# Sequence changes in a minibinder against ribosomal protein uS9

The target is bacterial small ribosomal subunit protein uS9.

Target sequence: MVTISSEQEVKPTKLKPYFYACGRRKTASARIRLFPNGSGNLQINDKSGEEYLQKRGALISLVLTPFRLTKTKGLFDVTIKVVGGGMEGQAEAIRHGIALALQKYNENFRPILKKAGLITRDSRIKERKKPGLHGARRAHQWSKR

Starting binder sequence: SEWEELRERIEALEDYDDELFEFLFDADYFLAENFEERFPDDVEEFRELIEKADDTFGEESKRYMRQAVEVLRRILRAQ

Modelled complex:
Amino acid sequence: MVTISSEQEVKPTKLKPYFYACGRRKTASARIRLFPNGSGNLQINDKSGEEYLQKRGALISLVLTPFRLTKTKGLFDVTIKVVGGGMEGQAEAIRHGIALALQKYNENFRPILKKAGLITRDSRIKERKKPGLHGARRAHQWSKR
Amino acid sequence: SEWEELRERIEALEDYDDELFEFLFDADYFLAENFEERFPDDVEEFRELIEKADDTFGEESKRYMRQAVEVLRRILRAQ
């Protein structure tokens, strides 16, 4: 484990204001913004996560699973815009998106998130892998810096 | 070539595409790190457009995404 503590700064040159990812489950779609240096706030569709999920503890716990697995509870604020599906599908889409955003924040989180089944191959994207958006351009001028 | 592939993917979009959103927000980080000093107004315009796309849904969101892609193309061609 090479995760630094919240007090130790490694380099300021790569600090992003947030990490963006989209999660999906069936017809539910979630747009996630993960803000580092937060206080554990969760906002879903302009409501607190508890209010949006109707204080259903199982759904709240499901949504927060990626933070539990990576031991990052309380370190991030998260804002979420979710549409489609039912409440359970939305919670799963949110969980998926948070996991994707966390691995963007720290690639060392990928193994534990993948082991828990939260980092799936995107089944809605053809498995042909990188025919356009990510393929030939993955290591080129913009995403590589 | 690479821009042609991206452009065709965008032109073929009929609905919301998670990959395109993630691509645009990744591009925003890249632009902020590499082009903000040289093209501050264009980078800000791009950022405003992807924020509007993220705040909306459906065809309105797609319109903002298309505009953001054109700004991105403009910035990268100016090199």

All structures and binding effects described here are predicted by computation, and none has been measured in the laboratory.

## 1. E22L/F23I

Once E22L/F23I is in the sequence, predicted affinity is far lower than for the starting binder, which remains the current lead. In the binder's second helix, E22 lies against target Y20 and A21 and hydrogen-bonds to the backbone of C22, while F23 meets target L133 and W142. The variant cannot be placed reliably. Leucine cannot form a side-chain hydrogen bond and isoleucine lacks an aromatic face, so either change could be responsible.

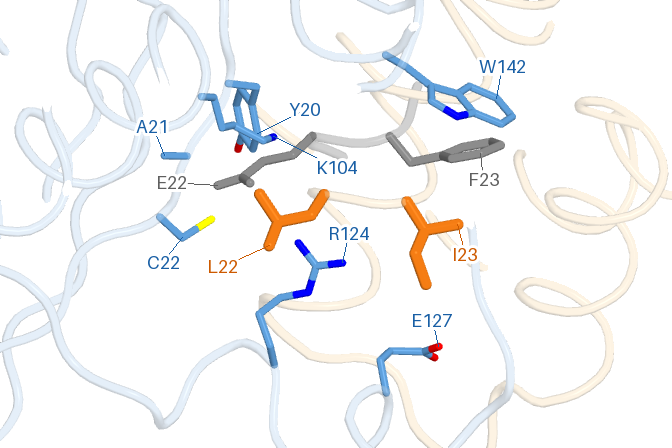
E22L/F23I near target Y20, A21, C22, K104 and W142, with old side chains gray, new ones orange and target residues blue. Only one of the repeated predictions is pictured each time, with dashes for its possible hydrogen bonds; the text follows the consensus of the predictions, so the two can differ.

## 2. R9F/D54Y

From what the model says, R9F/D54Y likely diminishes binding, and it is not kept. Binder R9, in the first helix, has no stable target contact. D54, in the third, hydrogen-bonds to target Y20 and R31 and forms salt bridges with R33 and K81. The variant's position is uncertain. Tyrosine may be too long for this site, although R9F could also contribute.

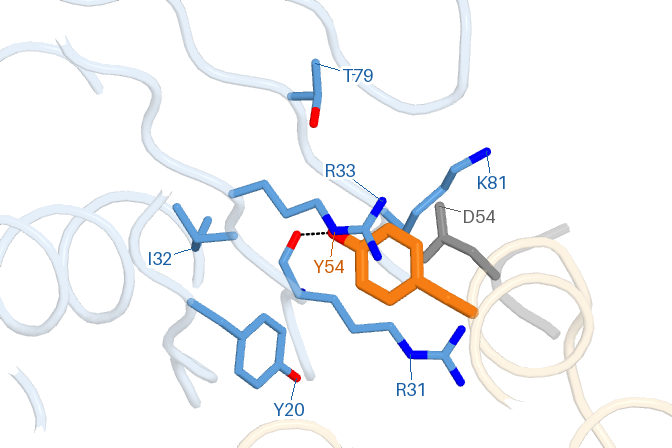
D54Y beside target Y20, R31, R33 and K81.

## 3. F25L

The predicted verdict on F25L is an impaired binder, so the current lead stands. F25, in the second helix, rests against target Y18, Y20 and R33, and leucine reaches only the tyrosines. The binder shifts: its F57 and S61 gain contacts, but Y16 leaves target R24 and E22 loses target A21 and C22. A flat ring probably suits these tyrosines better than a branched chain does.

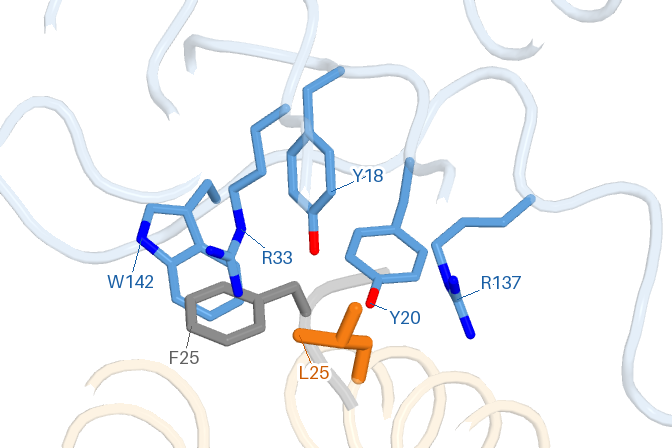
F25L with target Y18, Y20 and R33.

## 4. D18N/F25Q

With D18N/F25Q in place, affinity is expected to be much lower, and neither change is kept. Binder D18, in the second helix, contacts target C22 and forms salt bridges with R24 and R124. Asparagine removes that charge, while glutamine removes the ring beside target Y18 and Y20. No dependable binding position emerges, and the two effects cannot be separated.

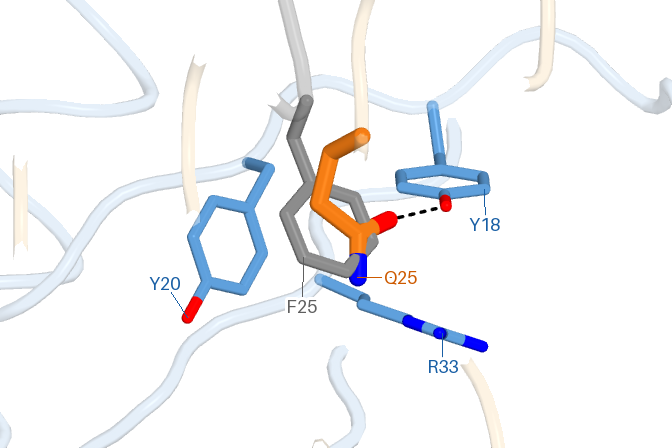
F25Q near target Y18, Y20 and R33.

## 5. E36L/D54H

According to the model, E36L/D54H likely enhances binding, and this design becomes the current lead. Binder position 36, in the second helix, has no lasting contact before or after. H54 gives up the salt bridges but keeps the hydrogen bonds to target Y20 and R31, and lies against Y20, R31 and K81. As the binder shifts, its L6 reaches target W142 and its D28 hydrogen-bonds to target Y18.

A compact polar ring may fit at position 54 where the longer tyrosine does not. Neither is tested alone, however, so E36L may share the credit.

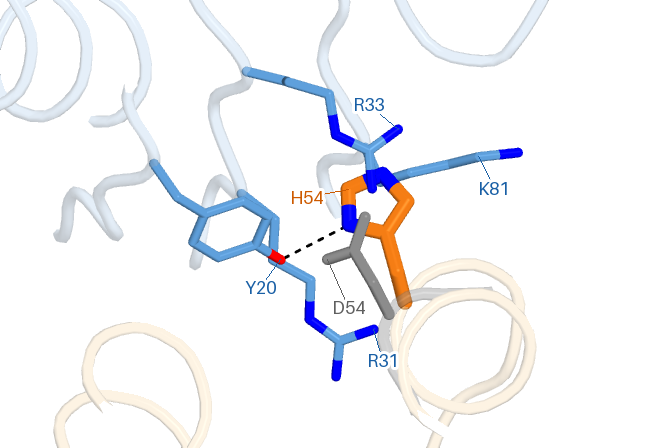
D54H among target Y20, R31, R33 and K81.

## 6. F25V

F25V is judged a severely impaired binder in the prediction and is set aside. Valine still touches target Y18 and Y20, but the binder moves. Its H54 gains target R33, while E22 loses target A21 and C22, and D26 loses a salt bridge to target K104. Valine is short and a poor helix former, and like leucine it probably cannot replace a ring here.

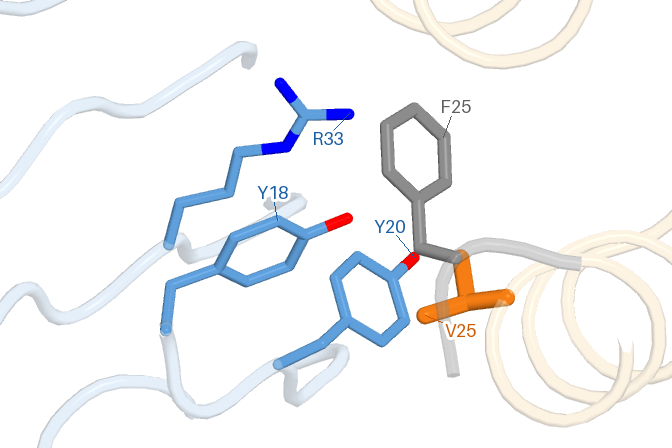
F25V beside target Y18, Y20 and R33.

## 7. E5I

Once E5I is introduced, predicted affinity is about the same, and the current lead is retained. Neither glutamate nor isoleucine at this first-helix position holds a contact with the target. The binder moves, but the added hydrophobic surface apparently finds no partner.

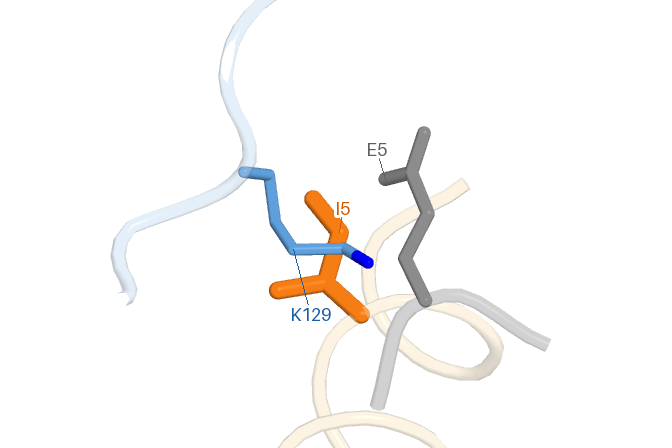
E5I near target K129, with the old binder superimposed on the new pose.

## 8. A12M/D55Y

The model indicates that A12M/D55Y likely diminishes binding sharply, so it is dropped. Binder position 12, in the first helix, has no consistent contact in either form. D55, in the third helix, forms a salt bridge with target K81, whereas tyrosine only lies against that lysine. Binder L6 also loses target W142 as the complex shifts. The lost charge pair is a plausible cause, though an effect of A12M is not excluded.

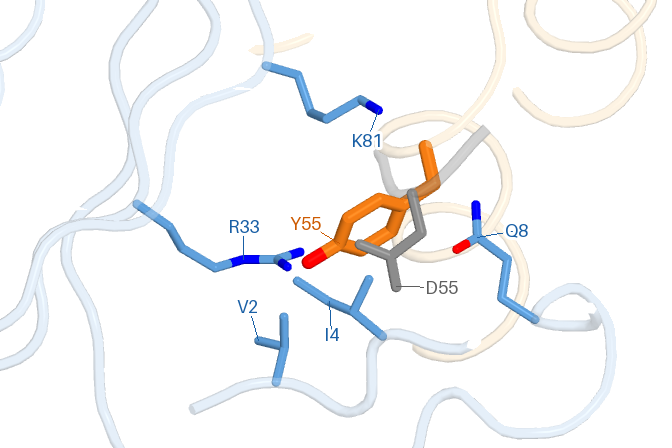
D55Y near target R33 and K81, with the old binder superimposed on the new pose.

## 9. E2R/F57I

For E2R/F57I, the computed verdict is a greatly impaired binder, and the current lead is unchanged. Binder E2, in the first helix, only grazes target H140, Q141 and K144. F57, in the loop after the third helix, covers target R31 and V83. The variant has no reliable placement. Isoleucine may offer too little flat surface, and arginine may be repelled by target K144.

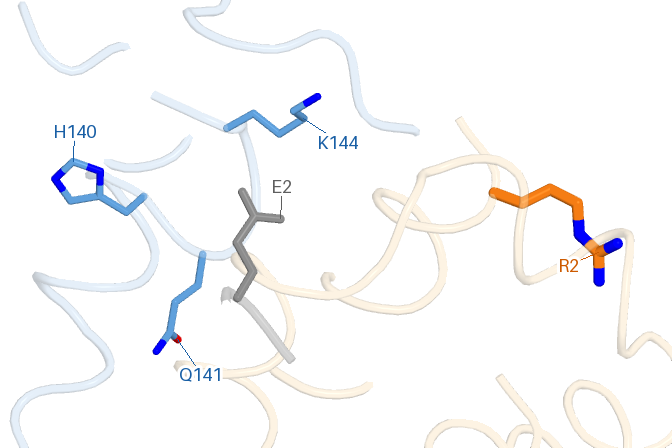
E2R near target H140, Q141 and K144, with the variant superimposed on the earlier design's pose.

## 10. E22R

With E22R in the sequence, affinity is predicted to fall steeply, and the change is discarded. In the current lead, binder E22 contacts target Y20 and A21, hydrogen-bonds to the C22 backbone and forms a salt bridge with K104. With arginine, the model cannot settle on a binding position. This change stands alone, and it suggests that the site needs a negative charge facing the lysine.

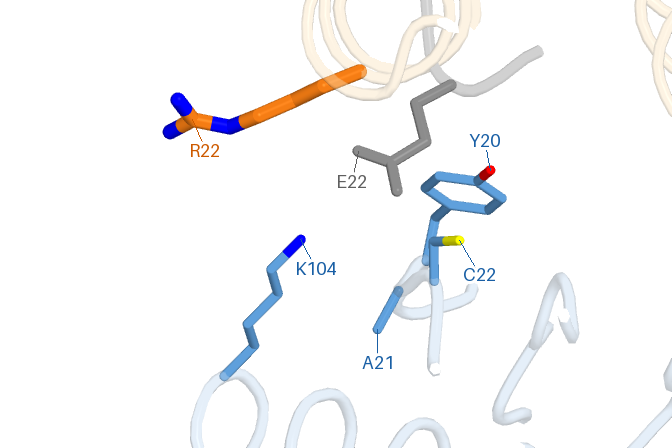
E22R with target Y20, A21, C22 and K104.

## 11. Y16W/E22Q

From the model's results, Y16W/E22Q likely weakens binding greatly, and it is not carried forward. Binder Y16, in the loop before the second helix, has no stable contact in the current lead. Glutamine preserves the size of E22 but cannot form its salt bridge with target K104. The variant's placement is uncertain, which fits a need for charge, although the bulkier tryptophan may contribute.

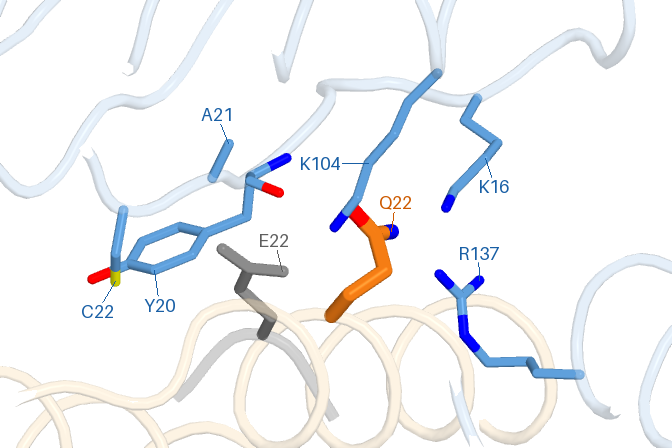
E22Q near target Y20, A21, C22 and K104, with the variant superimposed on the earlier design's pose.

## 12. L6F/S61Y

The prediction classes L6F/S61Y as a strongly impaired binder, so the current lead stays. Binder L6, in the first helix, rests against target W142, and S61, in the fourth, just brushes target R31. No trustworthy complex results. Both replacements add bulk and could crowd the interface, but the earlier contacts do not show which matters.

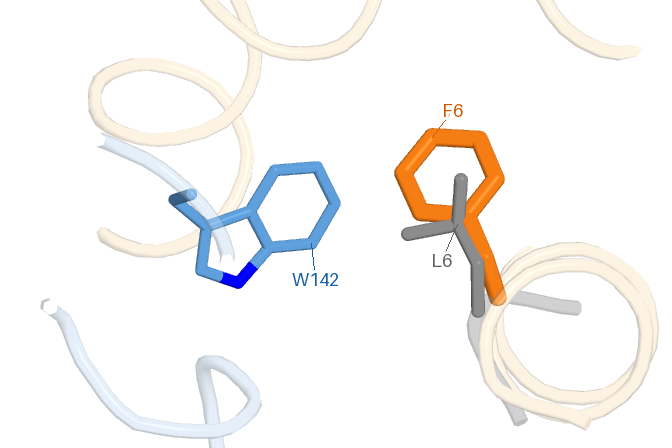
L6F beside target W142.

## 13. E22Q/D26Y

Once E22Q/D26Y is present, expected affinity is far lower, and both changes are dropped. Binder E22 and D26 sit one turn apart in the second helix, and each forms a salt bridge with target K104. The variant leaves that lysine without either acidic partner and cannot be positioned reliably. Lost charge is a reasonable explanation, but the share due to D26Y is unknown.

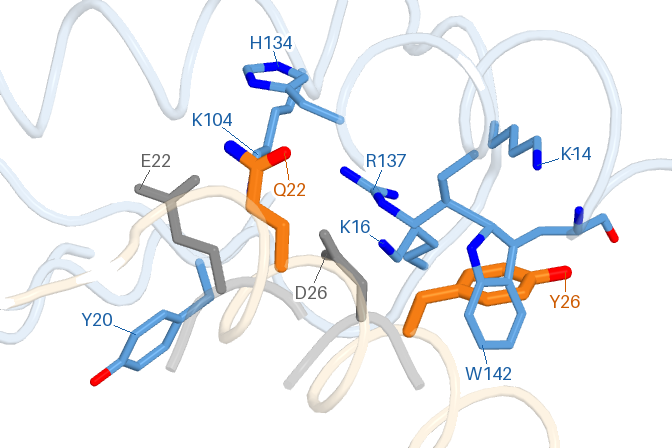
E22Q/D26Y near target Y20, K104, R137 and W142, with the variant superimposed on the earlier design's pose.

## 14. F25H

By the model's account, F25H likely enhances binding, and it joins E36L/D54H in the current lead. Histidine keeps the contacts with target Y18 and Y20 and adds a hydrogen bond to Y18. The binder shifts, bringing its H54 against target R33, while L6 loses target W142 and E22 loses target A21 and C22.

Those E22 contacts also disappear with leucine and valine at position 25, so their loss alone does not explain the outcomes. The likelier distinction is that histidine retains a flat ring while adding a polar partner for the tyrosine.

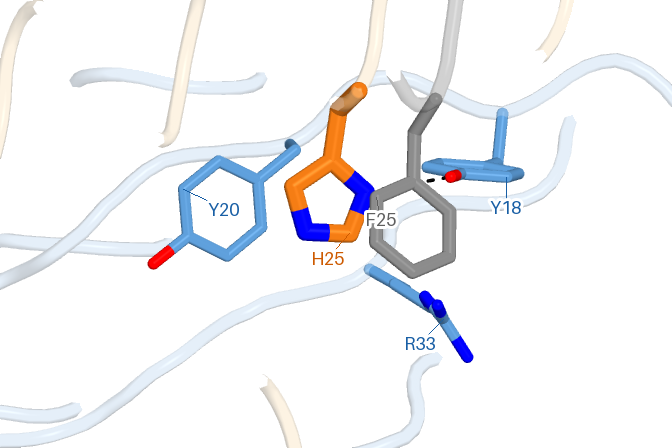
F25H with target Y18, Y20 and R33.

## 15. A32G/F57W

The modelled verdict on A32G/F57W is an improved binder, and both changes enter the current lead. Binder A32, in the second helix, only skims target K14, and glycine makes no lasting contact. F57 by now lies against target R31, K81, V82 and V83. Tryptophan keeps these and extends to S29, while binder F23 loses target L133 in the accompanying shift. The broader ring plausibly covers these strands better, though its effect is not isolated from A32G.

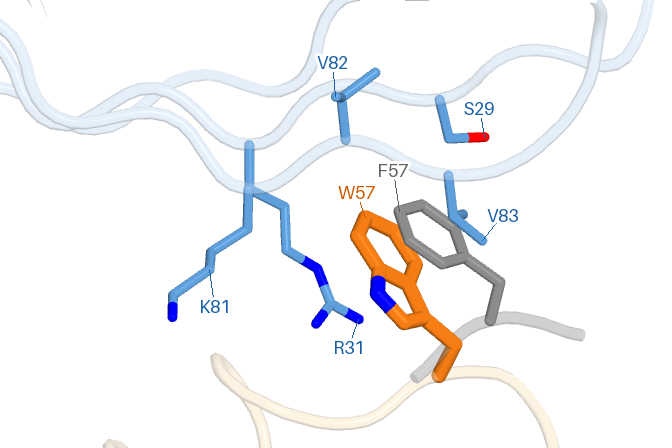
F57W against target S29, R31, K81, V82 and V83.

## 16. F21M

With F21M in place, computed affinity is much lower, and phenylalanine is retained. F21, in the binder's second helix, contacts target Y20 and R31, but methionine reaches only Y20. Binder F23 regains target L133 as the complex shifts, evidently without compensating. The arginine probably favors an aromatic face over a flexible chain.

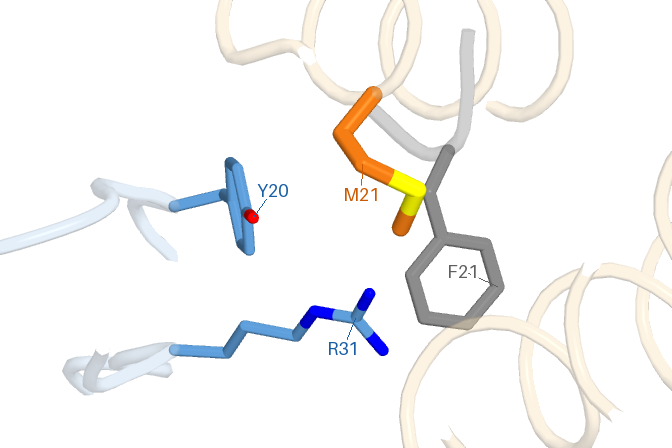
F21M beside target Y20 and R31.

## 17. Q67R

The model suggests that Q67R likely has little or no effect on binding, and it is not adopted. Neither residue at this fourth-helix position makes a sustained target contact. Although the binder moves, the added charge appears too distant to matter.

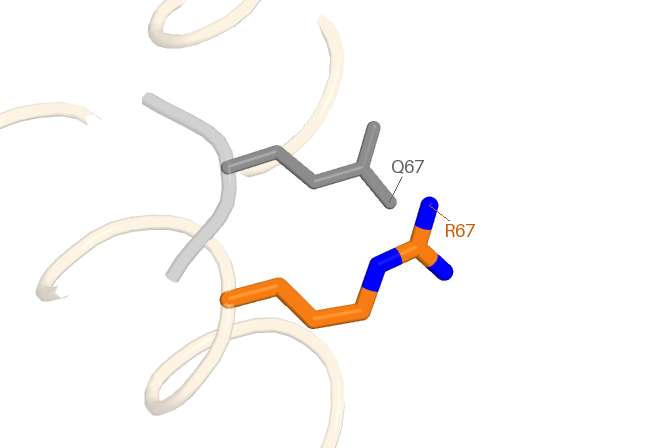
Q67R, with no target residue close enough to be drawn.

## 18. E51Y

E51Y is assessed as a heavily impaired binder in the prediction, and the current lead holds. E51, in the binder's third helix, forms a salt bridge with target R33. Tyrosine makes only marginal contact with that arginine, and the binder shifts. The ring apparently cannot substitute for the charge pair.

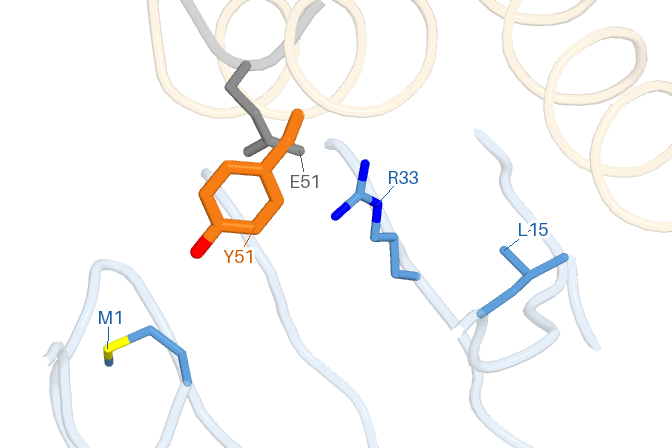
E51Y near target M1, L15 and R33.

## Final design and features favored by the target

Design 15 is the best overall. It carries F25H/A32G/E36L/D54H/F57W and is predicted to bind far better than the starting binder, with a confidently modelled interface.

Final binder sequence: SEWEELRERIEALEDYDDELFEFLHDADYFLGENFLERFPDDVEEFRELIEKAHDTWGEESKRYMRQAVEVLRRILRAQ

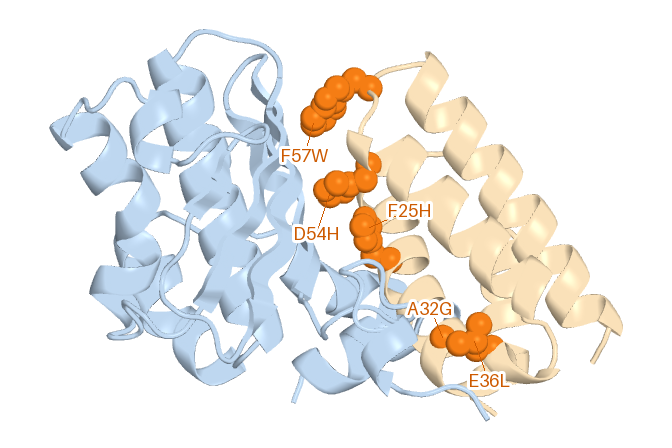
The final complex, with the target pale blue, the binder pale orange and side chains that differ from the start as orange spheres.

The predictions favor rings against the target's tyrosines and neighboring strands. Binder F21 covers target Y20 and R31, and H25 lies against target Y18 and Y20 while hydrogen-bonding to Y18. Both preferences are supported by single changes. Binder H54, among target Y20, R31, R33 and K81, and W57, across target S29, R31 and K81 to V83, are favored on the evidence of paired changes. Target R31 also hydrogen-bonds to binder S61 and to the backbone of binder A53, H54 and T56.

Around these rings, the predictions favor acidic side chains facing the target's basic ones: binder E22 with target K104, E51 with R33, D18 with R24 and D55 with K81. Positions 22 and 51 have the most direct support, and position 54 shows that not every salt bridge has to be kept.

The predictions disfavor replacing the rings at binder positions 21 and 25 with non-aromatic chains, reversing the charge at 22 and trading the acid at 51 for tyrosine. The changes tried at noncontacting positions 5 and 67 offer no clear predicted benefit.